The binder in this study covered a surface of a CMP/dCMP-type deaminase domain-containing protein from the Terrabacteria group, formed by a helix near the start of the chain and a neighboring strand. The binder was a nanobody of 116 residues, with three variable loops, CDR1 to CDR3, on a supporting framework. All structures and outcomes were computed, with no binding measurements behind them.

Target sequence: MIKKKYSHRTIQDEKIQKLYLAAKAVAVPQVISEQMCSGGVGAAVCSKQGRIFTGVCVDTDCSLGMCAERNALSTMITAGEFDVDMVIAVNKNGKVLPPCGACREFMGQFSHANDIQVVVDNDGTVVHLRDLMPFPY

Starting nanobody: QVQLQESGGGLVQAGGSLRLSCVASGRSLSRFFVVWFRQAPGKERKFVAAIEGTSTYYAESVKGRFTISRDNAKNTVHLQMNSLKPEDTAVYYCHSFKGMDQFEYWGKGTQVTVSS

Folding the sequences together gives this model.
């Protein structure tokens, strides 16, 4: 049972809700081919400048897929924004999912990665990436 | 330029109902999220409800009591608030944004006061 909520997250309730809504809206499953589907998970990231970017997971045969978070972060990079503020991932049923290890490492490669905020549950619990990956590569 | 105007606030007894409206001018919001936030005195602004397309979202504290809806012909979003409680007392703000764009807009807010 998770009982801790960081008190500083209360000043960010607006931001968390906007990211949740954006991530949930793109979490729409699609069958692309016999070997590829997308949208079981949607992600939203907010840059330090306040822009929101989204991405969907892609699942494939032969393990060529892409996590929703990495897709959203790559979209942010393509738009010329490189400083991550907050990340959330949401499945098609509206459940907030903490990031997998690959996504934690990908986030860890950004400048100021220790300060990246991650929403990890539907109660609005926010942690910093340092708390999820205390001994980064 | 987009402007959001809230209306429908006021004073109501506990258990009563109010209907808030958010009218947009300058741009259609049919593809934007439209979100109601509320702010009680001395407290942070909190999420109440949102609509995007036909999808609706509610804070747990208002589920079953509040209903959000959209009238695209009038570029208006409504928040029907039933079974009001003193805890619902706040300034209610209409907010709109689109996920991939930097366009976001705020209304000036409308006061809702629920007396015991």
């Amino acid at each position: 049972m998770i009982k801790k909520k960081y008190s500083h997250r209360t000043i960010q309730d607006e931001k968390i809700q906007k990211l949740y809504l954006a991530a949930k809206a793109v979490a729409v499953p699609q069958v692309i081919s016999e070997q590829m589907c997308s949208g079981g998970v949607g992600a939203a990231v907010c840059s330090k400048q306040g822009r929101i970017f989204t991405g969907v997971c892609v699942d494939t045969d032969c393990s060529l897929g892409m996590c929703a978070e990495r897709n959203a972060l790559s979209t942010m990079i393509t738009a010329g924004e490189f400083d991550v503020d907050m990340v959330i991932a949401v499945n098609k049923n509206g459940k907030v999912l903490p990031p997998c290890g690959a996504c934690r490492e990908f986030m860890g490669q950004f400048s100021h990665a220790n300060d990246i905020q991650v929403v990890v549950d539907n109660d609005g619990t926010v942690v910093h990436l340092r708390d999820l990956m205390p001994f980064p590569y | 330029q987009v402007q959001l105007q809230e209306s429908g606030g006021g004073l109501v007894q506990a258990g009563g109902s109010l209907r808030l409206s958010c009218v947009a001018s300058g741009r259609s919001l049919s593809r934007f999220f439209v979100v109601w936030f509320r702010q009680a005195p001395g407290k942070e602004r909190k999420f109440v409800a949102a609509i995007e397309g036909t999808s609706t979202y509610y804070a747990e504290s208002v589920k079953g009591r509040f209903t959000i809806s959209r009238d695209n012909a009038k570029n208006t979003v409504h928040l029907q608030m039933n079974s009001l409680k003193p805890e619902d007392t706040a300034v209610y703000y209409c907010h709109s944004f689109k996920g991939m764009d930097q366009f976001e807009y705020w209304g000036k807010g409308t006061q809702v006061t629920v007396s015991s």

Numbering runs sequentially along each chain and follows no antibody scheme. Every replacement was made in the binder, on the best design so far, called the incumbent. The first incumbent had no reliably modelled position on the target.

## Round 1: Y57H

Y57H put a smaller, more polar ring in CDR2, where the tyrosine had no assignable contacts. The replacement was predicted to be harmful and was dropped. The variant also lacked a reliable pose, leaving no structural explanation.

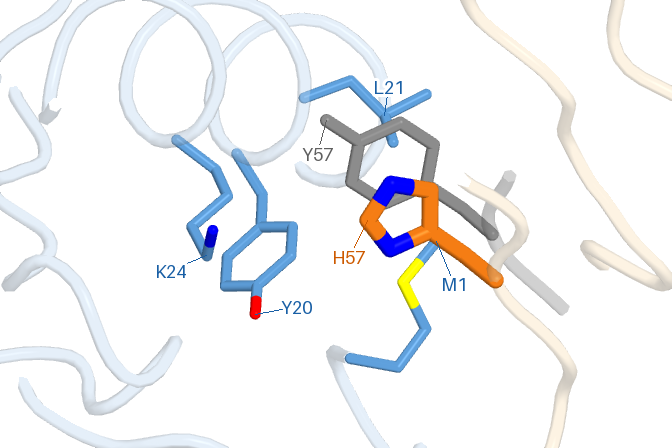
Y57H near target Y20, L21 and K24, with the old side chain in gray, the new one in orange and target residues in blue. Here and below, any dashes link polar atoms that lie close in one sampled model; the text counts only contacts that most of the models share.

## Round 2: F97W

F97W enlarged an aromatic side chain in CDR3 whose partners were still undefined. Computed binding went down, and phenylalanine stayed. With neither version placed convincingly, the cause was unclear.

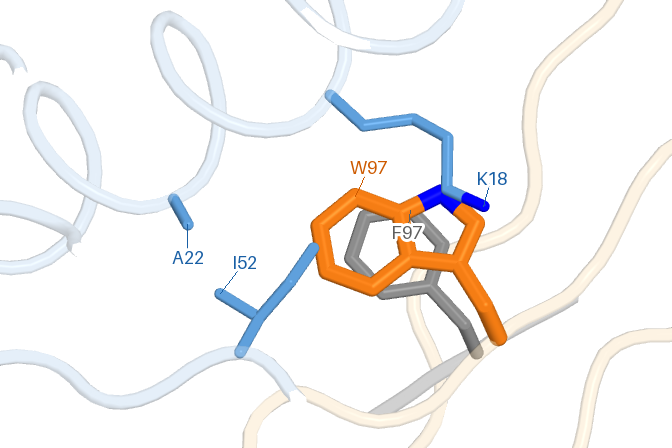
F97W with target K18, A22 and I52.

## Round 3: Y57F and M100G

Y57F removed a hydroxyl from CDR2, and M100G removed a side chain from CDR3. Neither original residue had established contacts. The pair was predicted to be harmless but brought no gain, so the incumbent remained. The binder's placement was still uncertain.

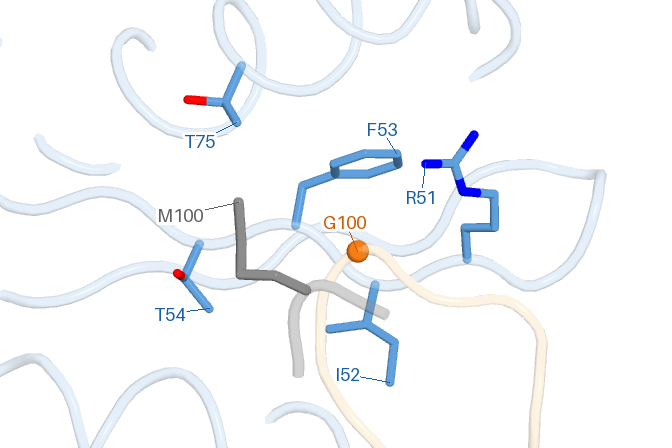
M100G beside target R51, I52, F53 and T54.

## Round 4: F97Y and E104Y

F97Y added a hydroxyl and E104Y exchanged an acid for an aromatic ring, at CDR3 positions with no known partners yet. Together they were predicted to be damaging and were discarded. No dependable pose emerged to show why.

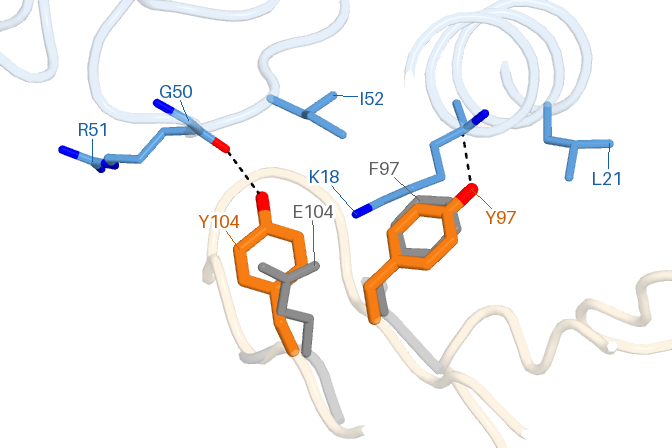
F97Y and E104Y near target K18, L21, R51 and I52.

## Round 5: S55K and G99L

S55K placed a long, positively charged side chain in CDR2, and G99L a hydrophobic one in CDR3. The old residues had no defined contacts. Computed binding went up sharply, and this variant became the incumbent.

The binder now had a credible pose. K55 formed a hydrogen bond to the backbone of target A25, while L99 packed against target I52 and T54. Anchoring both helix and strand may have settled the binder, although neither replacement was tested alone.

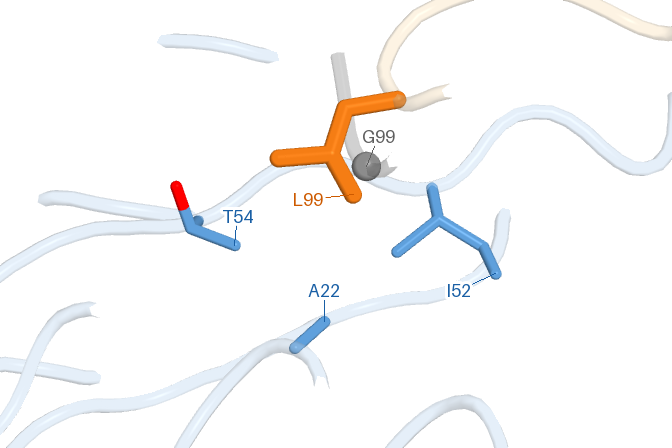
G99L with target A22, I52 and T54.

## Round 6: F97W

F97W was tried on the new incumbent, in which F97 rested against target K18 and I52. It was predicted to be harmful and was not kept. Tryptophan touched the same residues, so the contacts did not explain the loss. Its larger ring may have fitted less comfortably between helix and strand.

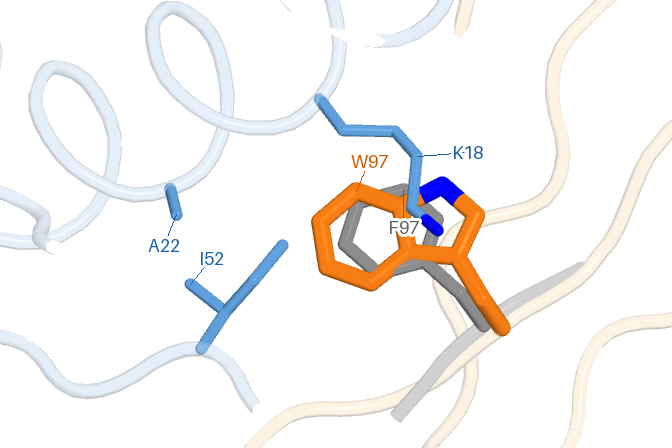
F97W alongside target K18, A22 and I52.

## Round 7: K55V and L99M

K55V replaced the lysine bonded to the backbone of target A25, and L99M the leucine lying on target I52 and T54. Computed binding fell, so K55 and L99 were retained.

Valine, whose side chain cannot form hydrogen bonds, made no lasting target contact. Methionine kept T54 but exchanged I52 for A22. Either change could have weakened the modelled interface.

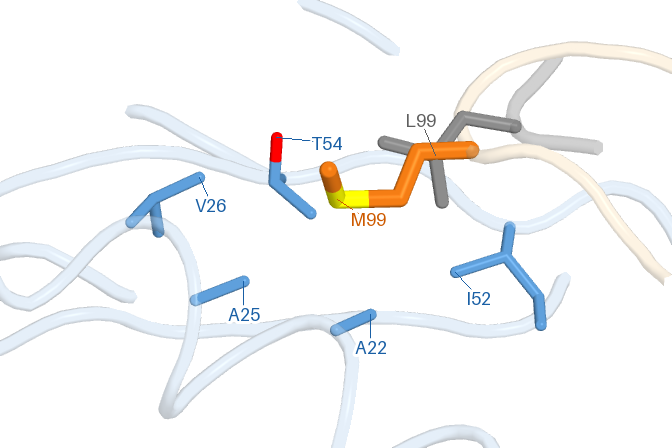
L99M among target A22, A25, I52 and T54.

## Round 8: D101E and E104D

D101E lengthened a CDR3 acid that only brushed target G50 and R51. E104D shortened another that formed a salt bridge with target K18. The pair was predicted to be advantageous, and both were carried forward.

E101 grazed R51, and D104 preserved the salt bridge. The shorter aspartate might have held K18 with less loss of flexibility, but the contacts changed too little to explain the gain or assign it to either replacement.

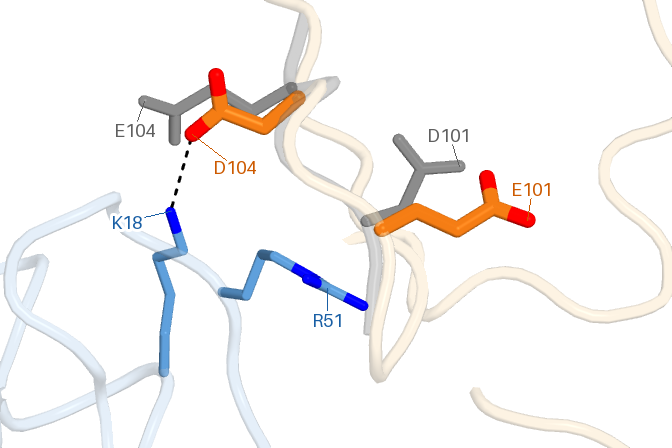
E104D and D101E with target K18 and R51.

## Round 9: F33N and F97D

F33N replaced the CDR1 ring covering target L21, A22 and A25, while F97D replaced the ring against target K18 and I52. The combination was predicted to be severely damaging and was rejected.

The binder could no longer be placed reliably. Small polar side chains were probably poor substitutes on this largely hydrophobic surface, even with K18 nearby as a potential partner for aspartate.

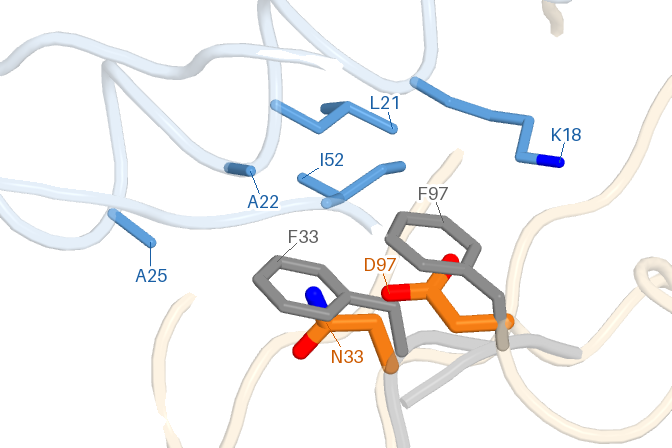
F97D and F33N, overlaid on the incumbent's pose, with target K18, L21, A22, A25 and I52.

## Round 10: M100G and Q102P

M100G and Q102P altered the part of CDR3 beside the target strand. M100 had packed on target F53 and made hydrogen bonds through its backbone to R51 and I52, while Q102 had leaned on R51. The pair was predicted to be tolerated, with no clear gain, and the incumbent stood.

G100 kept the backbone bonds without the F53 contact, and P102 still packed on R51. Binder H95 lost a hydrogen bond to target K18. The methionine side chain appeared dispensable, though opposing effects could have cancelled.

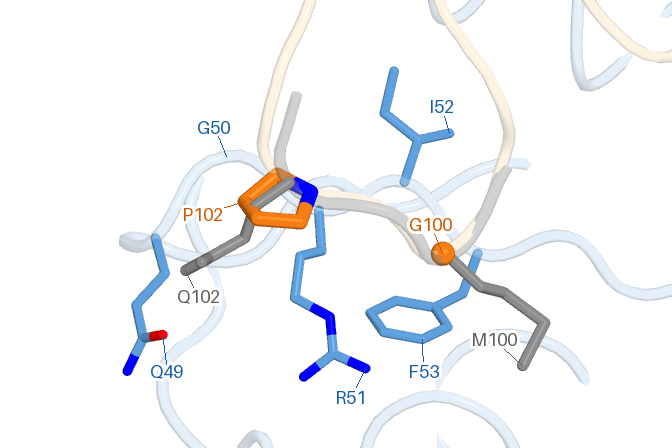
M100G and Q102P along target Q49, G50, R51, I52 and F53.

## Round 11: F33L and Y57F

F33L substituted an aliphatic side chain for the ring on target L21, A22 and A25. Y57F took the hydroxyl from a ring lying against target L21 and K24. Computed binding dropped steeply, and neither was adopted.

No trustworthy pose remained. Both new residues were hydrophobic, suggesting that this property alone was insufficient. The shape of F33, the hydroxyl of Y57, or both may have mattered.

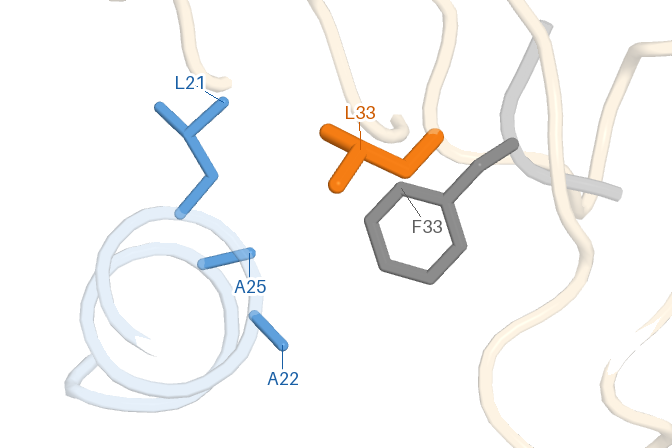
F33L facing target L21, A22 and A25.

## Round 12: M100G

M100G was now made alone, removing the side chain on target F53 from a residue whose backbone bonded to R51 and I52. It was predicted to be helpful and entered the incumbent.

G100 kept the backbone-to-backbone hydrogen bond with I52. Its other contacts disappeared, as did the packing of binder Q102 on R51, so added contact could not explain the gain. Glycine may have let the loop follow the strand with less strain. The comparison with round 10 suggested that Q102P had offset this benefit.

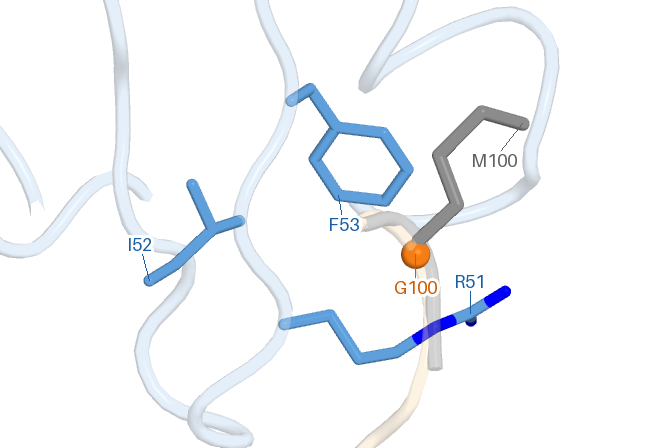
M100G next to target R51, I52 and F53.

## Round 13: A50L

A50L enlarged a small CDR2 side chain that touched target L21. This single replacement was predicted to be very harmful, and alanine stayed.

L50 still reached L21, but binder F33 lost its contact with that residue, and framework F37 lost target E14. The extra bulk probably crowded an already filled space and shifted the binder against the helix.

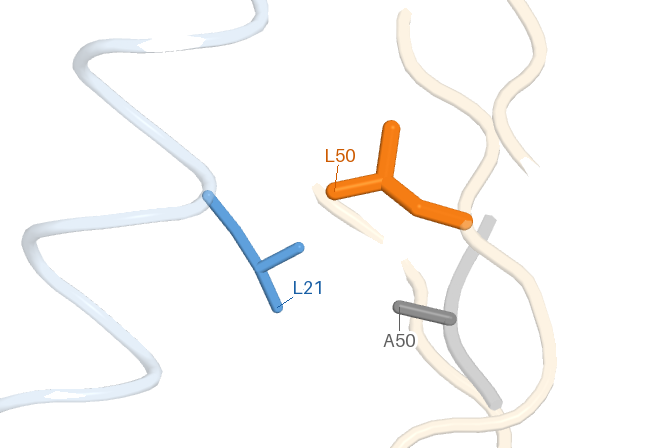
A50L opposite target L21.

## Round 14: F97E and G100D

F97E and G100D introduced acids into CDR3, replacing the ring on target K18 and I52 and the glycine bonded to the I52 backbone. Computed binding went down heavily, and the pair was discarded.

The model no longer gave a dependable placement. As in round 9, putting a charge in place of F97 plausibly removed important hydrophobic packing, though aspartate could also have disturbed the loop at position 100.

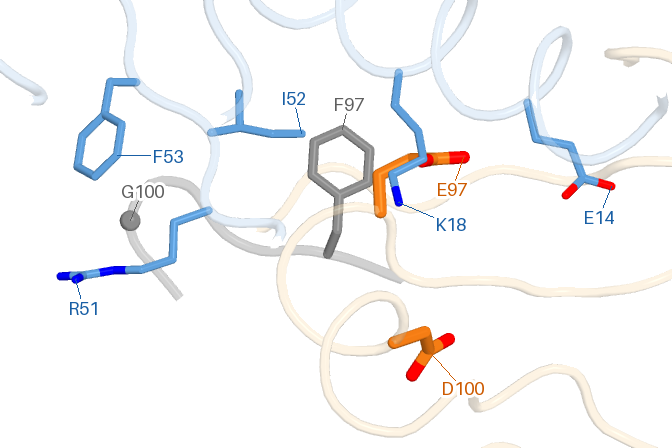
F97E and G100D, overlaid on the incumbent's pose, with target K18, R51, I52 and F53.

## Round 15: F33M and L99F

F33M replaced the ring on target L21, A22 and A25 with a flexible chain. L99F put a ring where leucine met target I52 and T54. The exchange was predicted to be strongly damaging, and the incumbent was unchanged.

M33 retained only L21, while F99 touched A22 and T54 but not I52. Binder Q102 regained its packing on target R51. Poorer coverage of the helix and a poorer fit to the strand were both plausible causes.

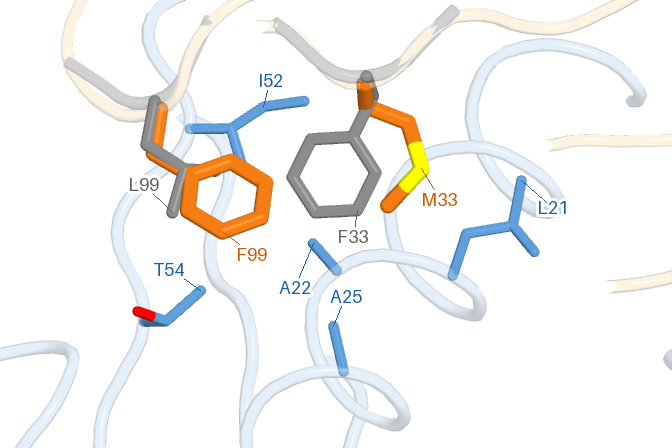
L99F and F33M with target L21, A22, A25, I52 and T54.

## Round 16: E101P and D104N

E101P replaced an acid in glancing contact with target G50 and R51, and D104N neutralized the salt-bridge partner of target K18. Computed binding declined greatly, so both acids remained.

P101 skimmed R51, N104 made a hydrogen bond to K18 in place of the salt bridge, and binder V35 lost target L21. The missing charge attraction was a likely contributor, but proline might also have distorted CDR3.

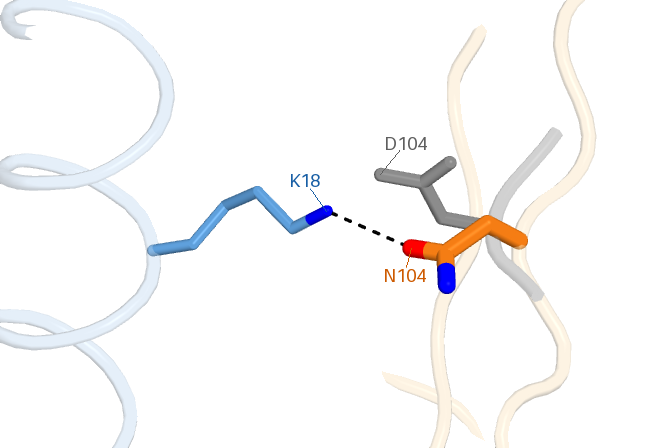
D104N beside target K18.

## Round 17: Y57S and L99W

Y57S removed the ring against target L21 and K24, while L99W enlarged the side chain on target I52 and T54. The pair was predicted to be highly harmful and was set aside.

S57 scarcely reached L21. W99 kept the leucine's partners and added target A22, A25 and V26, while binder F97 gained L21 and Q102 gained R51. However, binder F47 lost L21, and K55 lost its hydrogen bond to A25. The new packing apparently could not make up for the contacts given up along the helix.

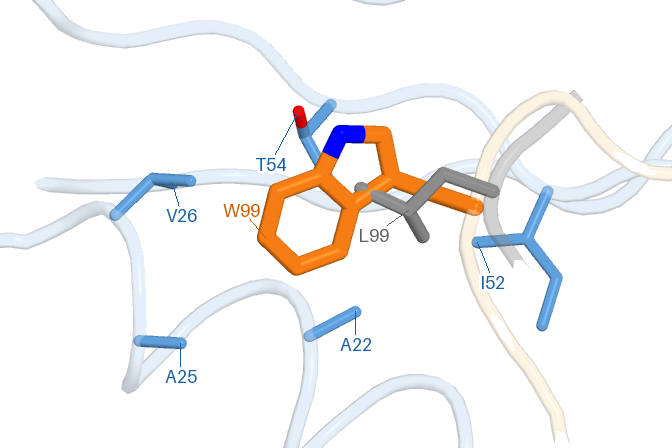
L99W among target A22, A25, V26, I52 and T54.

## Round 18: F33N and Q102R

F33N again replaced the ring on target L21, A22 and A25, now with Q102R at a position that lightly touched target Q49, G50 and R51. Computed binding went far down, and the variant was rejected.

Its placement was unreliable. Loss of the aromatic packing was a likely cause, although arginine could also have been repelled by R51.

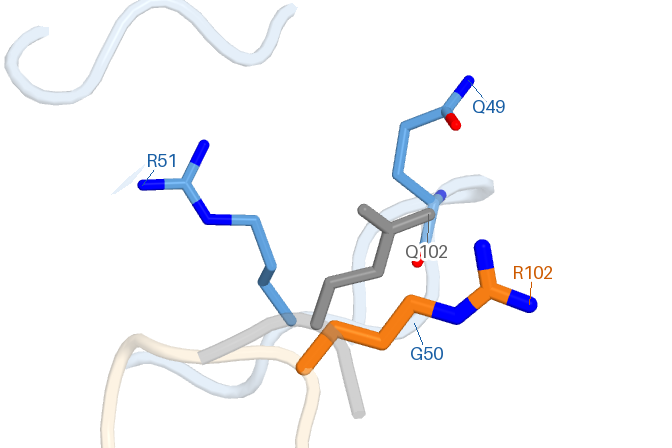
Q102R, overlaid on the incumbent's pose, near target Q49, G50 and R51.

## The resulting design

The best design was the incumbent from round 12, carrying S55K, G99L, M100G, D101E and E104D. Its interface was modelled with confidence, and its predicted binding was far better than that of the starting nanobody.

Final sequence: QVQLQESGGGLVQAGGSLRLSCVASGRSLSRFFVVWFRQAPGKERKFVAAIEGTKTYYAESVKGRFTISRDNAKNTVHLQMNSLKPEDTAVYYCHSFKLGEQFDYWGKGTQVTVSS

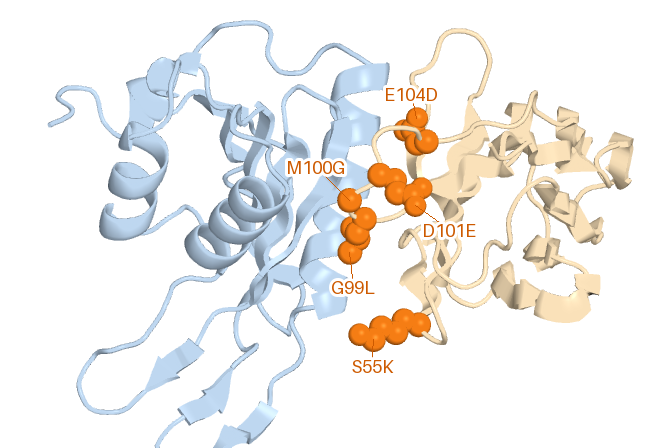
The whole final complex, with the target in pale blue, the binder in pale orange and side chains that differ from the start as orange spheres.

## What the predictions favored

On the helix, the predictions favored close hydrophobic packing around target L21, supplied by binder F33, V35, F47, A50 and Y57. Position 50 was better small. Every variant lacking F33 fared much worse, although each carried another replacement too. Binder K55 provided a hydrogen bond to the backbone of target A25.

Toward the strand, they favored phenylalanine at binder position 97 against target K18 and I52, leucine at 99 against I52 and T54, and glycine at 100, bonded to the I52 backbone. Target K18 was met by an acid, binder D104, and by packing from H95. The framework also contributed: R45 formed a salt bridge with target E14, F37 and W106 packed on E14, and F37 and F47 on Q17. Binder E44 lay near the like-charged target D13, but none of these framework positions was varied.

The clearest changes to avoid were leucine at 50 and tryptophan at 97, each predicted to be harmful alone. Paired replacements also argued against acids at 97, aromatic rings at 99, and loss of the ring at 57 or the charge at 104. Overall, the predictions favored side chains that fitted the available space over those that merely touched more of the target.